Student: What chemical problem does this site on the Streptomyces lysin pose for a binder?

The target sequence is: MRPKTVTRTLVSVTAAVGIFAGGLAGAGASFAAAAPTAQPAAATEAVVPLAVQNFGLTTTEAKKVQRWLKQYWSYHGSIDGALGTESWKAFQRCLKTYWGYNGQIDGDPGVNTVKALQRLLKAYWGYTGAIDGDPGKDTRAAFKRFANGV

The starting minibinder is: QKFSSDQNARRRLFLIMQEFLFSLESKELQKKFFRKAMEIPEKAKSPEEALEMLLEAIEEIKKEMQ

In silico complex, binder last:
């Protein structure tokens, strides 16, 4: 009866992976969340600014998006104009259902999330650029049109 | 007026498309309808044509439900 040995090993491995990702980058294990910073304290301290990605939306515009997410995509967070983890999880549910997002519902708007967003924006909101996962100027302009239209 | 520059028409089209999509019980029909709807904004030359294309796509899906 050696489930303790396996359990001890799992705790060690989980702690190493979780602590390697570090509480640092490991929160999403998301590629984008880990890549730009290496600072665990910064990730924790900056959780609000780093967790928030409005892609150029004003507070008013981001609130419009949050109301749309609440109505259709089970967003239960605050209508605060800060598109944080819960806002992006809700948006990812939409993008996964209809716009070709195949990643996890992790609340991290990484490259694959942005590609799916660009498909939505190209279909109905005047985005004419490539589906490249780069939230560039034209993507942000179309995202503003979306926010002001929903 | 051109559909590509008429944001109110695009908004209305998106909202109508979304309402019908959410009314469908079949994932297969949802995918099929969505593929038809995705092409409309790029192909339509006017707001009126876009709406007509959307209504035709809706009717095609409704026939498959019968």
């Amino acid at each position: 009866m050696r489930p303790k040995t396996v359990t001890r090993t799992l705790v060690s491995v989980t702690a190493a992976v979780g602590i390697f990702a570090g509480g640092l980058a490991g929160a999403g294990a998301s590629f984008a969340a880990a890549a730009p910073t290496a600072q665990p304290a910064a990730a924790t301290e900056a959780v609000v600014p780093l967790a928030v990605q409005n892609f150029g939306l004003t507070t008013t515009e981001a609130k419009k998006v949050q109301r749309w997410l609440k109505q259709y995509w089970s967003y239960h967070g605050s209508i605060d104009g800060a598109l944080g983890t819960e806002s992006w999880k809700a948006f990812q549910r939409c993008l996964k259902t209809y716009w070709g997002y195949n990643g996890q519902i992790d609340g991290d708007p990484g490259v694959n999330t942005v590609k799916a967003l660009q498909r939505l924006l190209k279909a109905y909101w005047g985005y004419t650029g490539a589906i490249d996962g780069d939230p560039g100027k034209d993507t942000r302009a179309a995202f503003k049109r979306f926010a002001n239209g929903v | 007026q051109k559909f590509s520059s008429d944001q109110n028409a695009r908004r209305r089209l998106f909202l109508i498309m979304q309402e019908f999509l959410f009314s469908l019980e079949s994932k297969e029909l949802q995918k099929k309808f969505f593929r038809k709807a995705m092409e409309i904004p790029e192909k339509a030359k006017s707001p009126e044509e876009a709406l007509e294309m959307l209504l035709e796509a809706i009717e095609e899906i409704k026939k498959e439900m019968q």

Tutor: The site is rich in tryptophan and tyrosine, so a binder must fit around broad, mostly nonpolar rings that also carry hydrogen-bonding groups. This one faces them with its first two helices. It has 66 residues, so any higher residue number belongs to the target. All structures and binding effects here are computed, and would need confirming by experiment.

Student: With the starting design as the baseline, does M17L with F34Q improve recognition of the target?

Tutor: No, predicted recognition worsens. Met17 in helix 1 rests against target Tyr124, and Phe34 in helix 2 against Tyr98 and Trp99. The mutant cannot be placed reliably. Losing an aromatic ring may hurt, but the two substitutions cannot be judged separately.

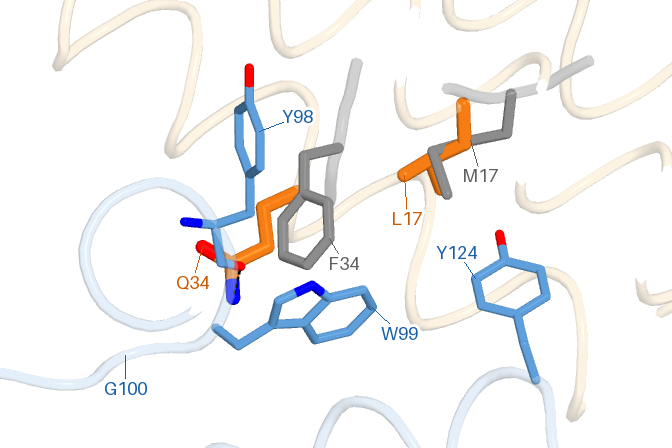
M17L and F34Q near target Tyr98, Trp99 and Tyr124, with old side chains gray, new ones orange and target residues blue. Throughout, dashed lines are the polar contacts of just the one model drawn; a bond that most other predictions lack is treated as absent in the text.

Student: Is Q18V with F22L an upgrade?

Tutor: No, a predicted downgrade. In helix 1, Gln18 touches target Tyr72, while Phe22 covers Tyr72 and Trp73. The smaller replacements may fall short of those rings, though there is no dependable model of the complex to show it.

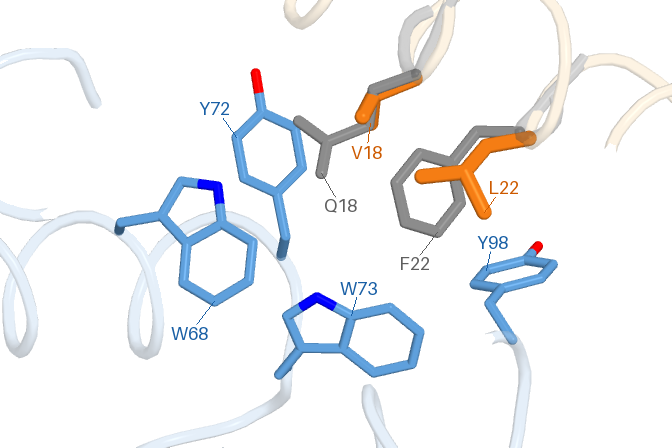
Q18V and F22L beside target Trp68, Tyr72, Trp73 and Tyr98.

Student: How's binding affected by L13M?

Tutor: It isn't, really, in the prediction. Either side chain at this helix 1 position lies against target Tyr124. Elsewhere, Phe14 picks up target Phe146 and Gln18 picks up Trp68, without evident benefit. The baseline stays.

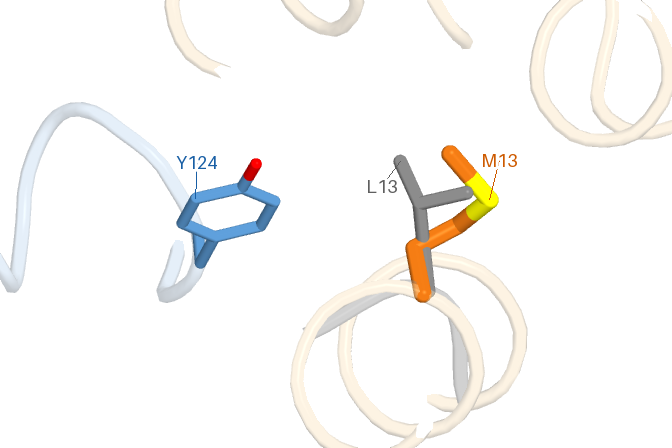
L13M beside target Tyr124.

Student: Does R10L with Q18M confer better recognition?

Tutor: Yes, predicted recognition improves, and both enter the baseline. Leu10 in helix 1 keeps arginine's contact with target Tyr124. Met18 reaches Trp68 as well as Tyr72, and binder Phe14 adds Phe146 and Val150, although Pro41 loses Ala123. Flexible, nonpolar methionine plausibly suits those rings better than glutamine does, but this mutant cannot divide the credit.

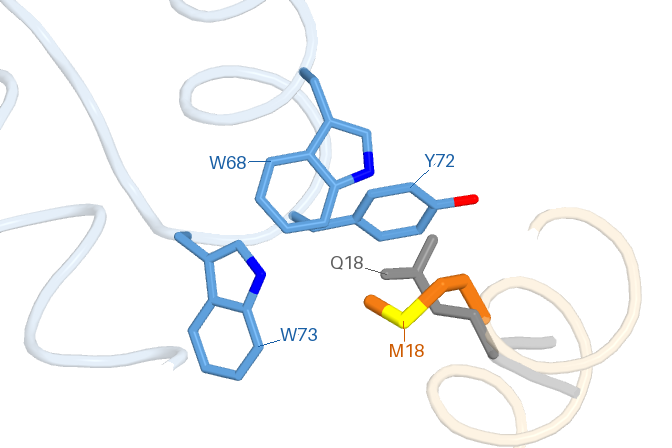
Q18M among target Trp68, Tyr72 and Trp73.

Student: Is F34Y an upgrade?

Tutor: No, it is modelled as a downgrade. Tyr34 still meets target Tyr98 and makes a hydrogen bond to its backbone, but gives up Trp99. The new bond apparently does not repay the lost packing.

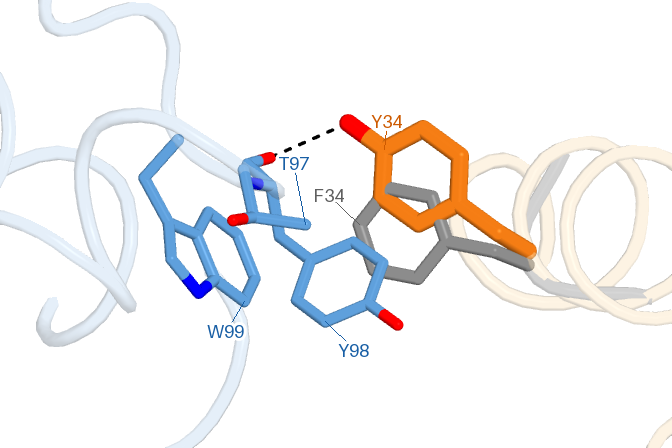
F34Y beside target Thr97, Tyr98 and Trp99.

Student: How's binding affected by P41V?

Tutor: Very positively, by prediction, so Val41 joins the baseline. Pro41 in helix 2 touches only target Tyr124, whereas valine also reaches Ala123. The binder shifts, losing the hydrogen bond from its Ala37 backbone to Tyr124 and bringing its loop residue Phe3 onto Arg145, Asn148 and Gly149. Replacing proline also restores a backbone NH, so the gain could reflect helix geometry as well as new packing.

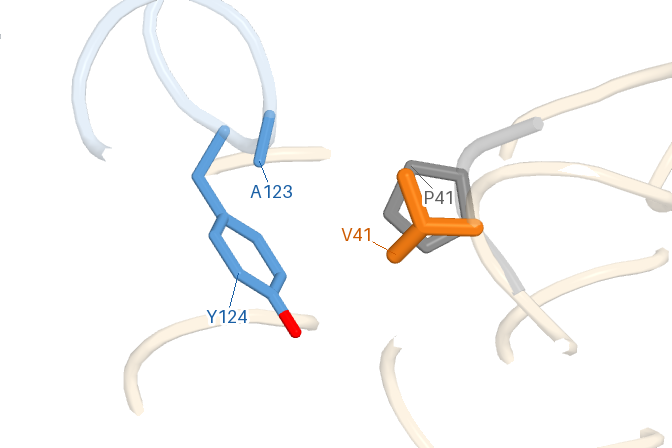
P41V beside target Ala123 and Tyr124.

Student: Does M18Y improve recognition?

Tutor: No, computed recognition worsens sharply. Tyr18 keeps methionine's partners, target Trp68 and Tyr72, adds Trp73 and forms a hydrogen bond to Trp99. Meanwhile, binder Met38 gains Tyr124 and Val41 loses Ala123. These contacts hardly explain so large a drop; perhaps a rigid ring fits poorly where methionine can bend.

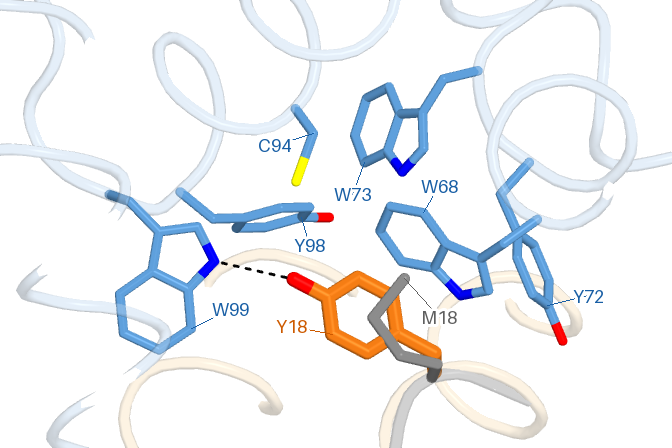
M18Y among target Trp68, Tyr72, Trp73, Tyr98 and Trp99.

Student: Is L13Q an upgrade?

Tutor: Yes, a predicted upgrade, and it is carried forward. Gln13 touches target Tyr124 as leucine does, while the binder repositions and Met38 also reaches that ring. An amide might suit the tyrosine's polar edge better than leucine or methionine, but no new hydrogen bond appears, so the cause is uncertain.

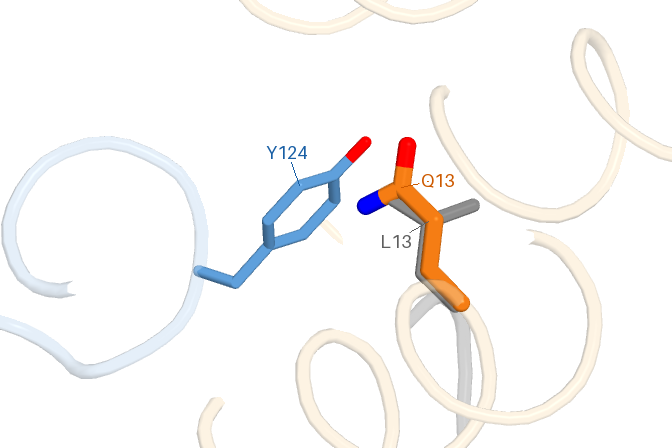
L13Q beside target Tyr124.

Student: How's binding affected by F34H with E52K?

Tutor: Negatively, the model suggests. His34 retains target Tyr98 but loses Trp99. Position 52, in helix 3, has no lasting contact with the target in either form. The smaller, more polar ring is the likelier cause, though the charge reversal could contribute.

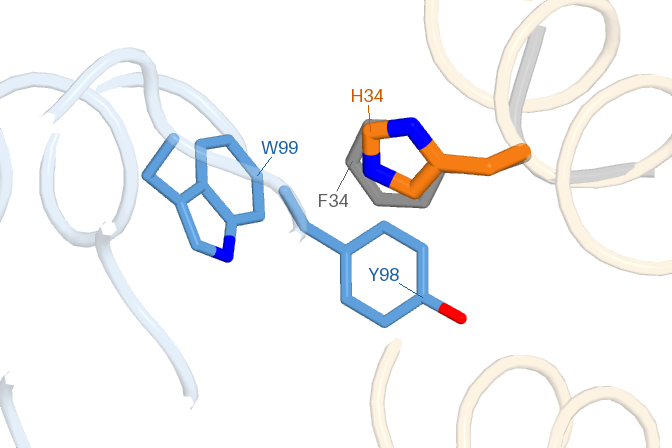
F34H beside target Tyr98 and Trp99.

Student: Does F14Q with L21I confer improved recognition?

Tutor: No, predicted recognition is far worse. In helix 1, Phe14 nestles among target Trp68, Leu120, Tyr124, Trp125, Phe146 and Val150, while Leu21 leans on Tyr98. No trustworthy arrangement emerges for the mutant. Glutamine seems a poor filling for that hydrophobic pocket, but isoleucine's different branching may matter too.

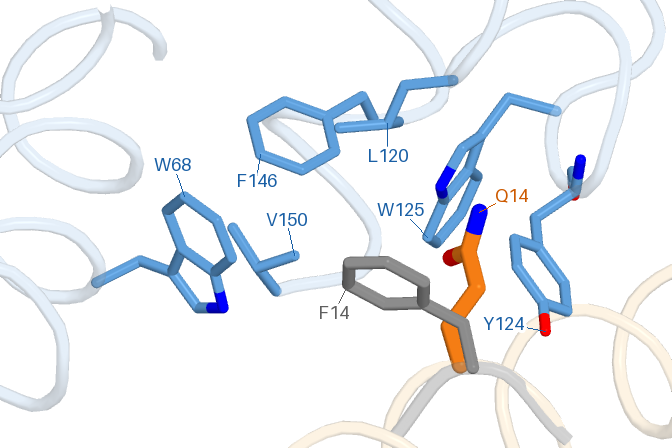
F14Q among target Trp68, Leu120, Tyr124, Trp125, Phe146 and Val150.

Student: Is L10R an upgrade?

Tutor: No, more of a sidegrade in the prediction, so Leu10 stays. Both side chains only graze target Tyr124. Since restoring arginine costs little, Q18M probably drives the earlier paired gain, although the baseline now differs at other positions.

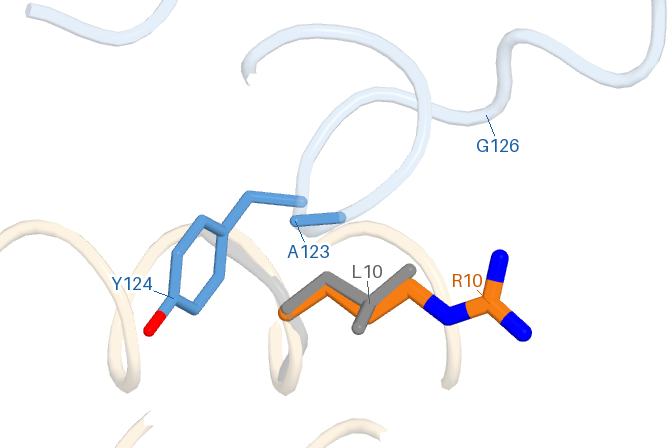
L10R near target Ala123, Tyr124 and Gly126.

Student: How's binding affected by F34L with V41Y?

Tutor: Very negatively, as computed. In the baseline, Phe34 spans target Tyr98 and Trp99, and Val41 fits against Ala123 and Tyr124. The mutant's placement is too uncertain to read contacts from. Leucine may cover too little, tyrosine may crowd its neighbours, or both.

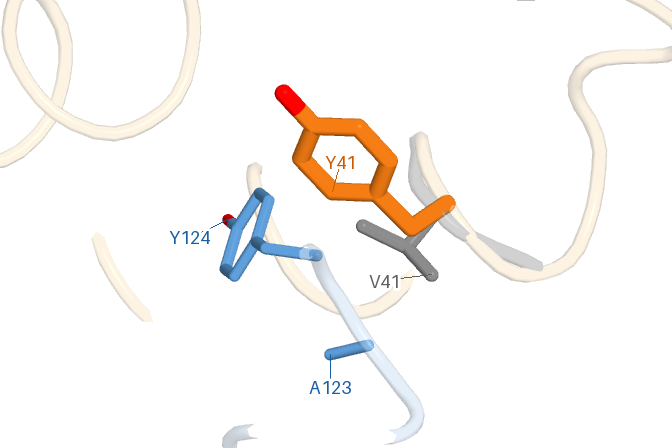
V41Y beside target Ala123 and Tyr124.

Student: Does M38V improve recognition?

Tutor: No, modelled recognition falls steeply. Met38 extends from helix 2 to target Trp99 and Tyr124, which the shorter valine only brushes. The binder moves, separating Gln13 from Tyr124, Leu15 from Val150 and Met18 from Trp73. Methionine's reach seems to help seat helix 1 as well.

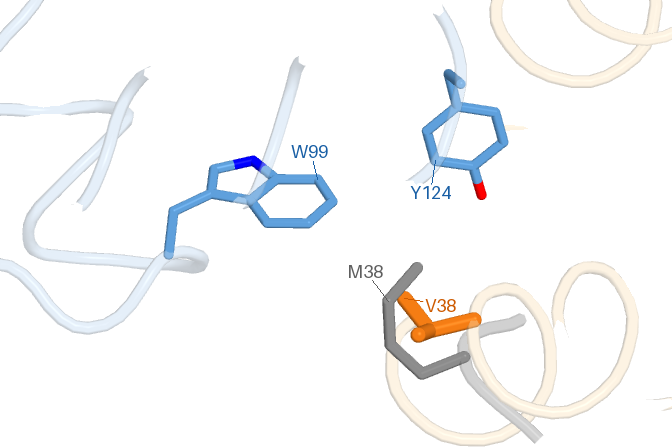
M38V near target Trp99 and Tyr124.

Student: Is L21F an upgrade?

Tutor: No, a large predicted downgrade. Phe21 still touches target Tyr98, but the binder settles differently: Met18 gains Tyr98 and Phe34 loses Trp99. The extra bulk may disturb the neighbouring packing.

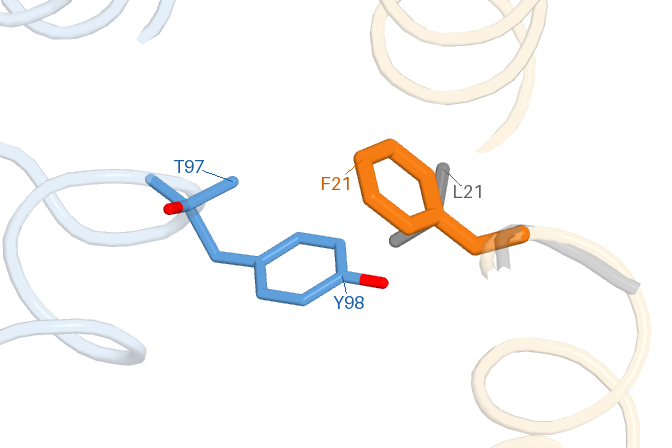
L21F beside target Thr97 and Tyr98.

Student: How's binding affected by L10R with E64L?

Tutor: Hardly at all, by prediction, and the baseline stands. The binder shifts, with Arg10 skimming target Ala123 and Tyr124 where leucine skims only Tyr124. Position 64 in helix 3 makes no persistent contact before or after. Both positions look peripheral.

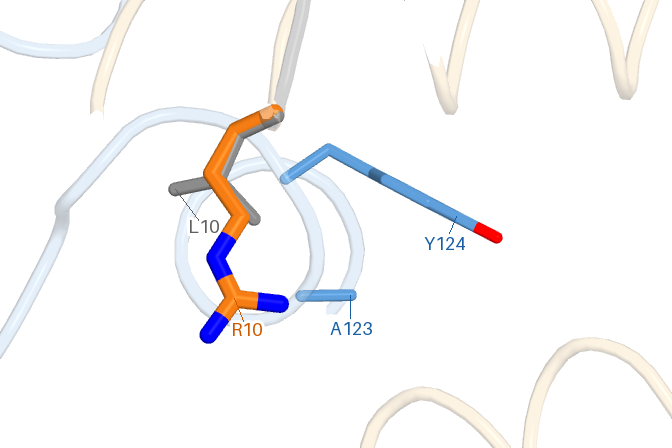
L10R near target Ala123 and Tyr124.

Student: Does F14M confer better recognition?

Tutor: No, recognition is expected to be far worse. The ring that fills the pocket around target Trp68, Tyr124 and Trp125 is gone, and the mutant finds no convincing bound position. Methionine is also nonpolar, so this single substitution suggests that the pocket needs phenylalanine's size and flat shape.

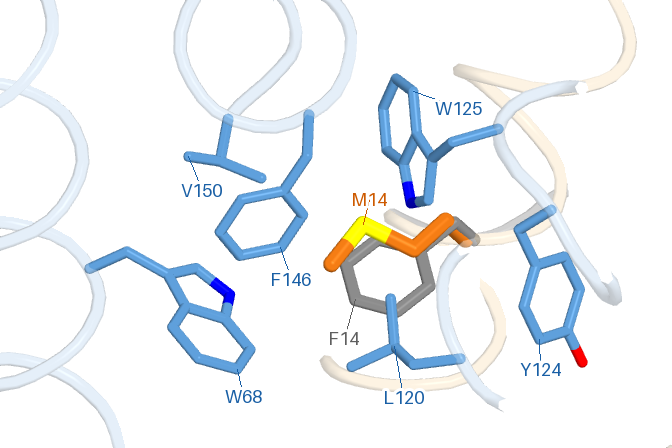
F14M among target Trp68, Leu120, Tyr124, Trp125, Phe146 and Val150.

Student: Is F3Q an upgrade?

Tutor: No, a computed downgrade. Phe3 lies across target Arg145, Asn148 and Gly149, whereas Gln3 makes no stable contact and the binder shifts. A ring can pack against backbone and the carbon stems of polar side chains, which may be its value here.

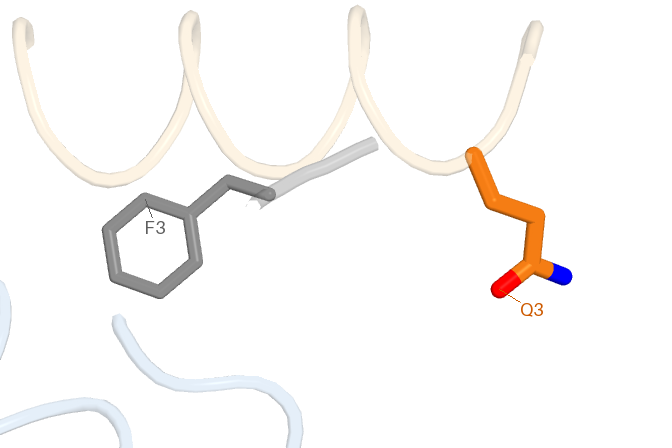
F3Q in the binder, with no target residue close enough to be drawn.

Student: How's binding affected by L21V?

Tutor: Very negatively, according to the prediction. Leu21 reaches target Tyr98, but with valine the complex cannot be modelled with confidence. Valine is shorter and less comfortable in a helix, and either could matter. Given that phenylalanine also fares badly, the position seems to need a close match in size and shape.

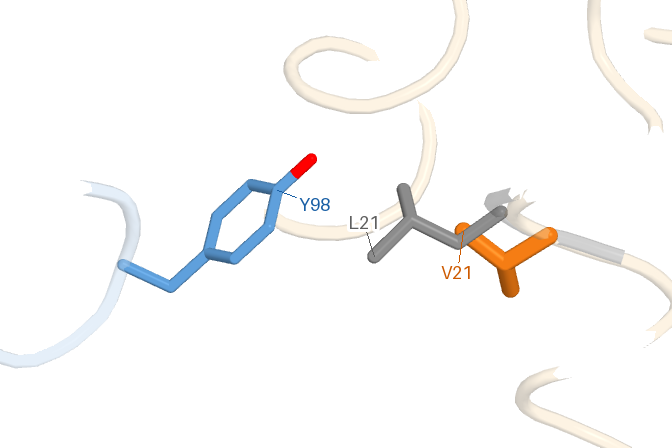
L21V beside target Tyr98.

Student: Which design is best overall?

Tutor: The one carrying R10L, L13Q, Q18M and P41V. It is predicted to bind far better than the start, with a confidently modelled interface.

Its sequence is: QKFSSDQNALRRQFLIMMEFLFSLESKELQKKFFRKAMEIVEKAKSPEEALEMLLEAIEEIKKEMQ

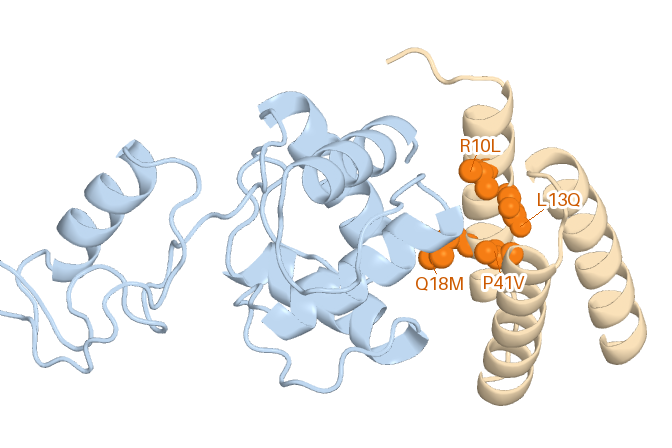
The final complex, with the target pale blue, the binder pale orange and side chains that differ from the start as orange spheres.

Student: So what does this target want from a binder?

Tutor: The predictions favor closely fitted nonpolar side chains against its aromatic rings. On binder helix 1, that means phenylalanine in the pocket at 14, flexible methionine at 18 and leucine at 21. On helix 2, it means phenylalanine at 34 spanning target Tyr98 and Trp99, long methionine at 38 and compact valine at 41. They also favor a ring at loop position 3 and polar glutamine at 13, while position 10 accepts leucine or arginine. Binder Met17, Phe22 and Arg11, which hydrogen-bonds to the backbone of target Gly149, also sit in the interface, though no mutant isolates their contributions.

The predictions argue against removing the ring at 3 or 14, shortening 38, resizing 21, or putting tyrosine at 18 or a more polar ring at 34. At this site, an added hydrogen bond or extra contact is no assurance of better predicted binding, especially when existing packing is lost.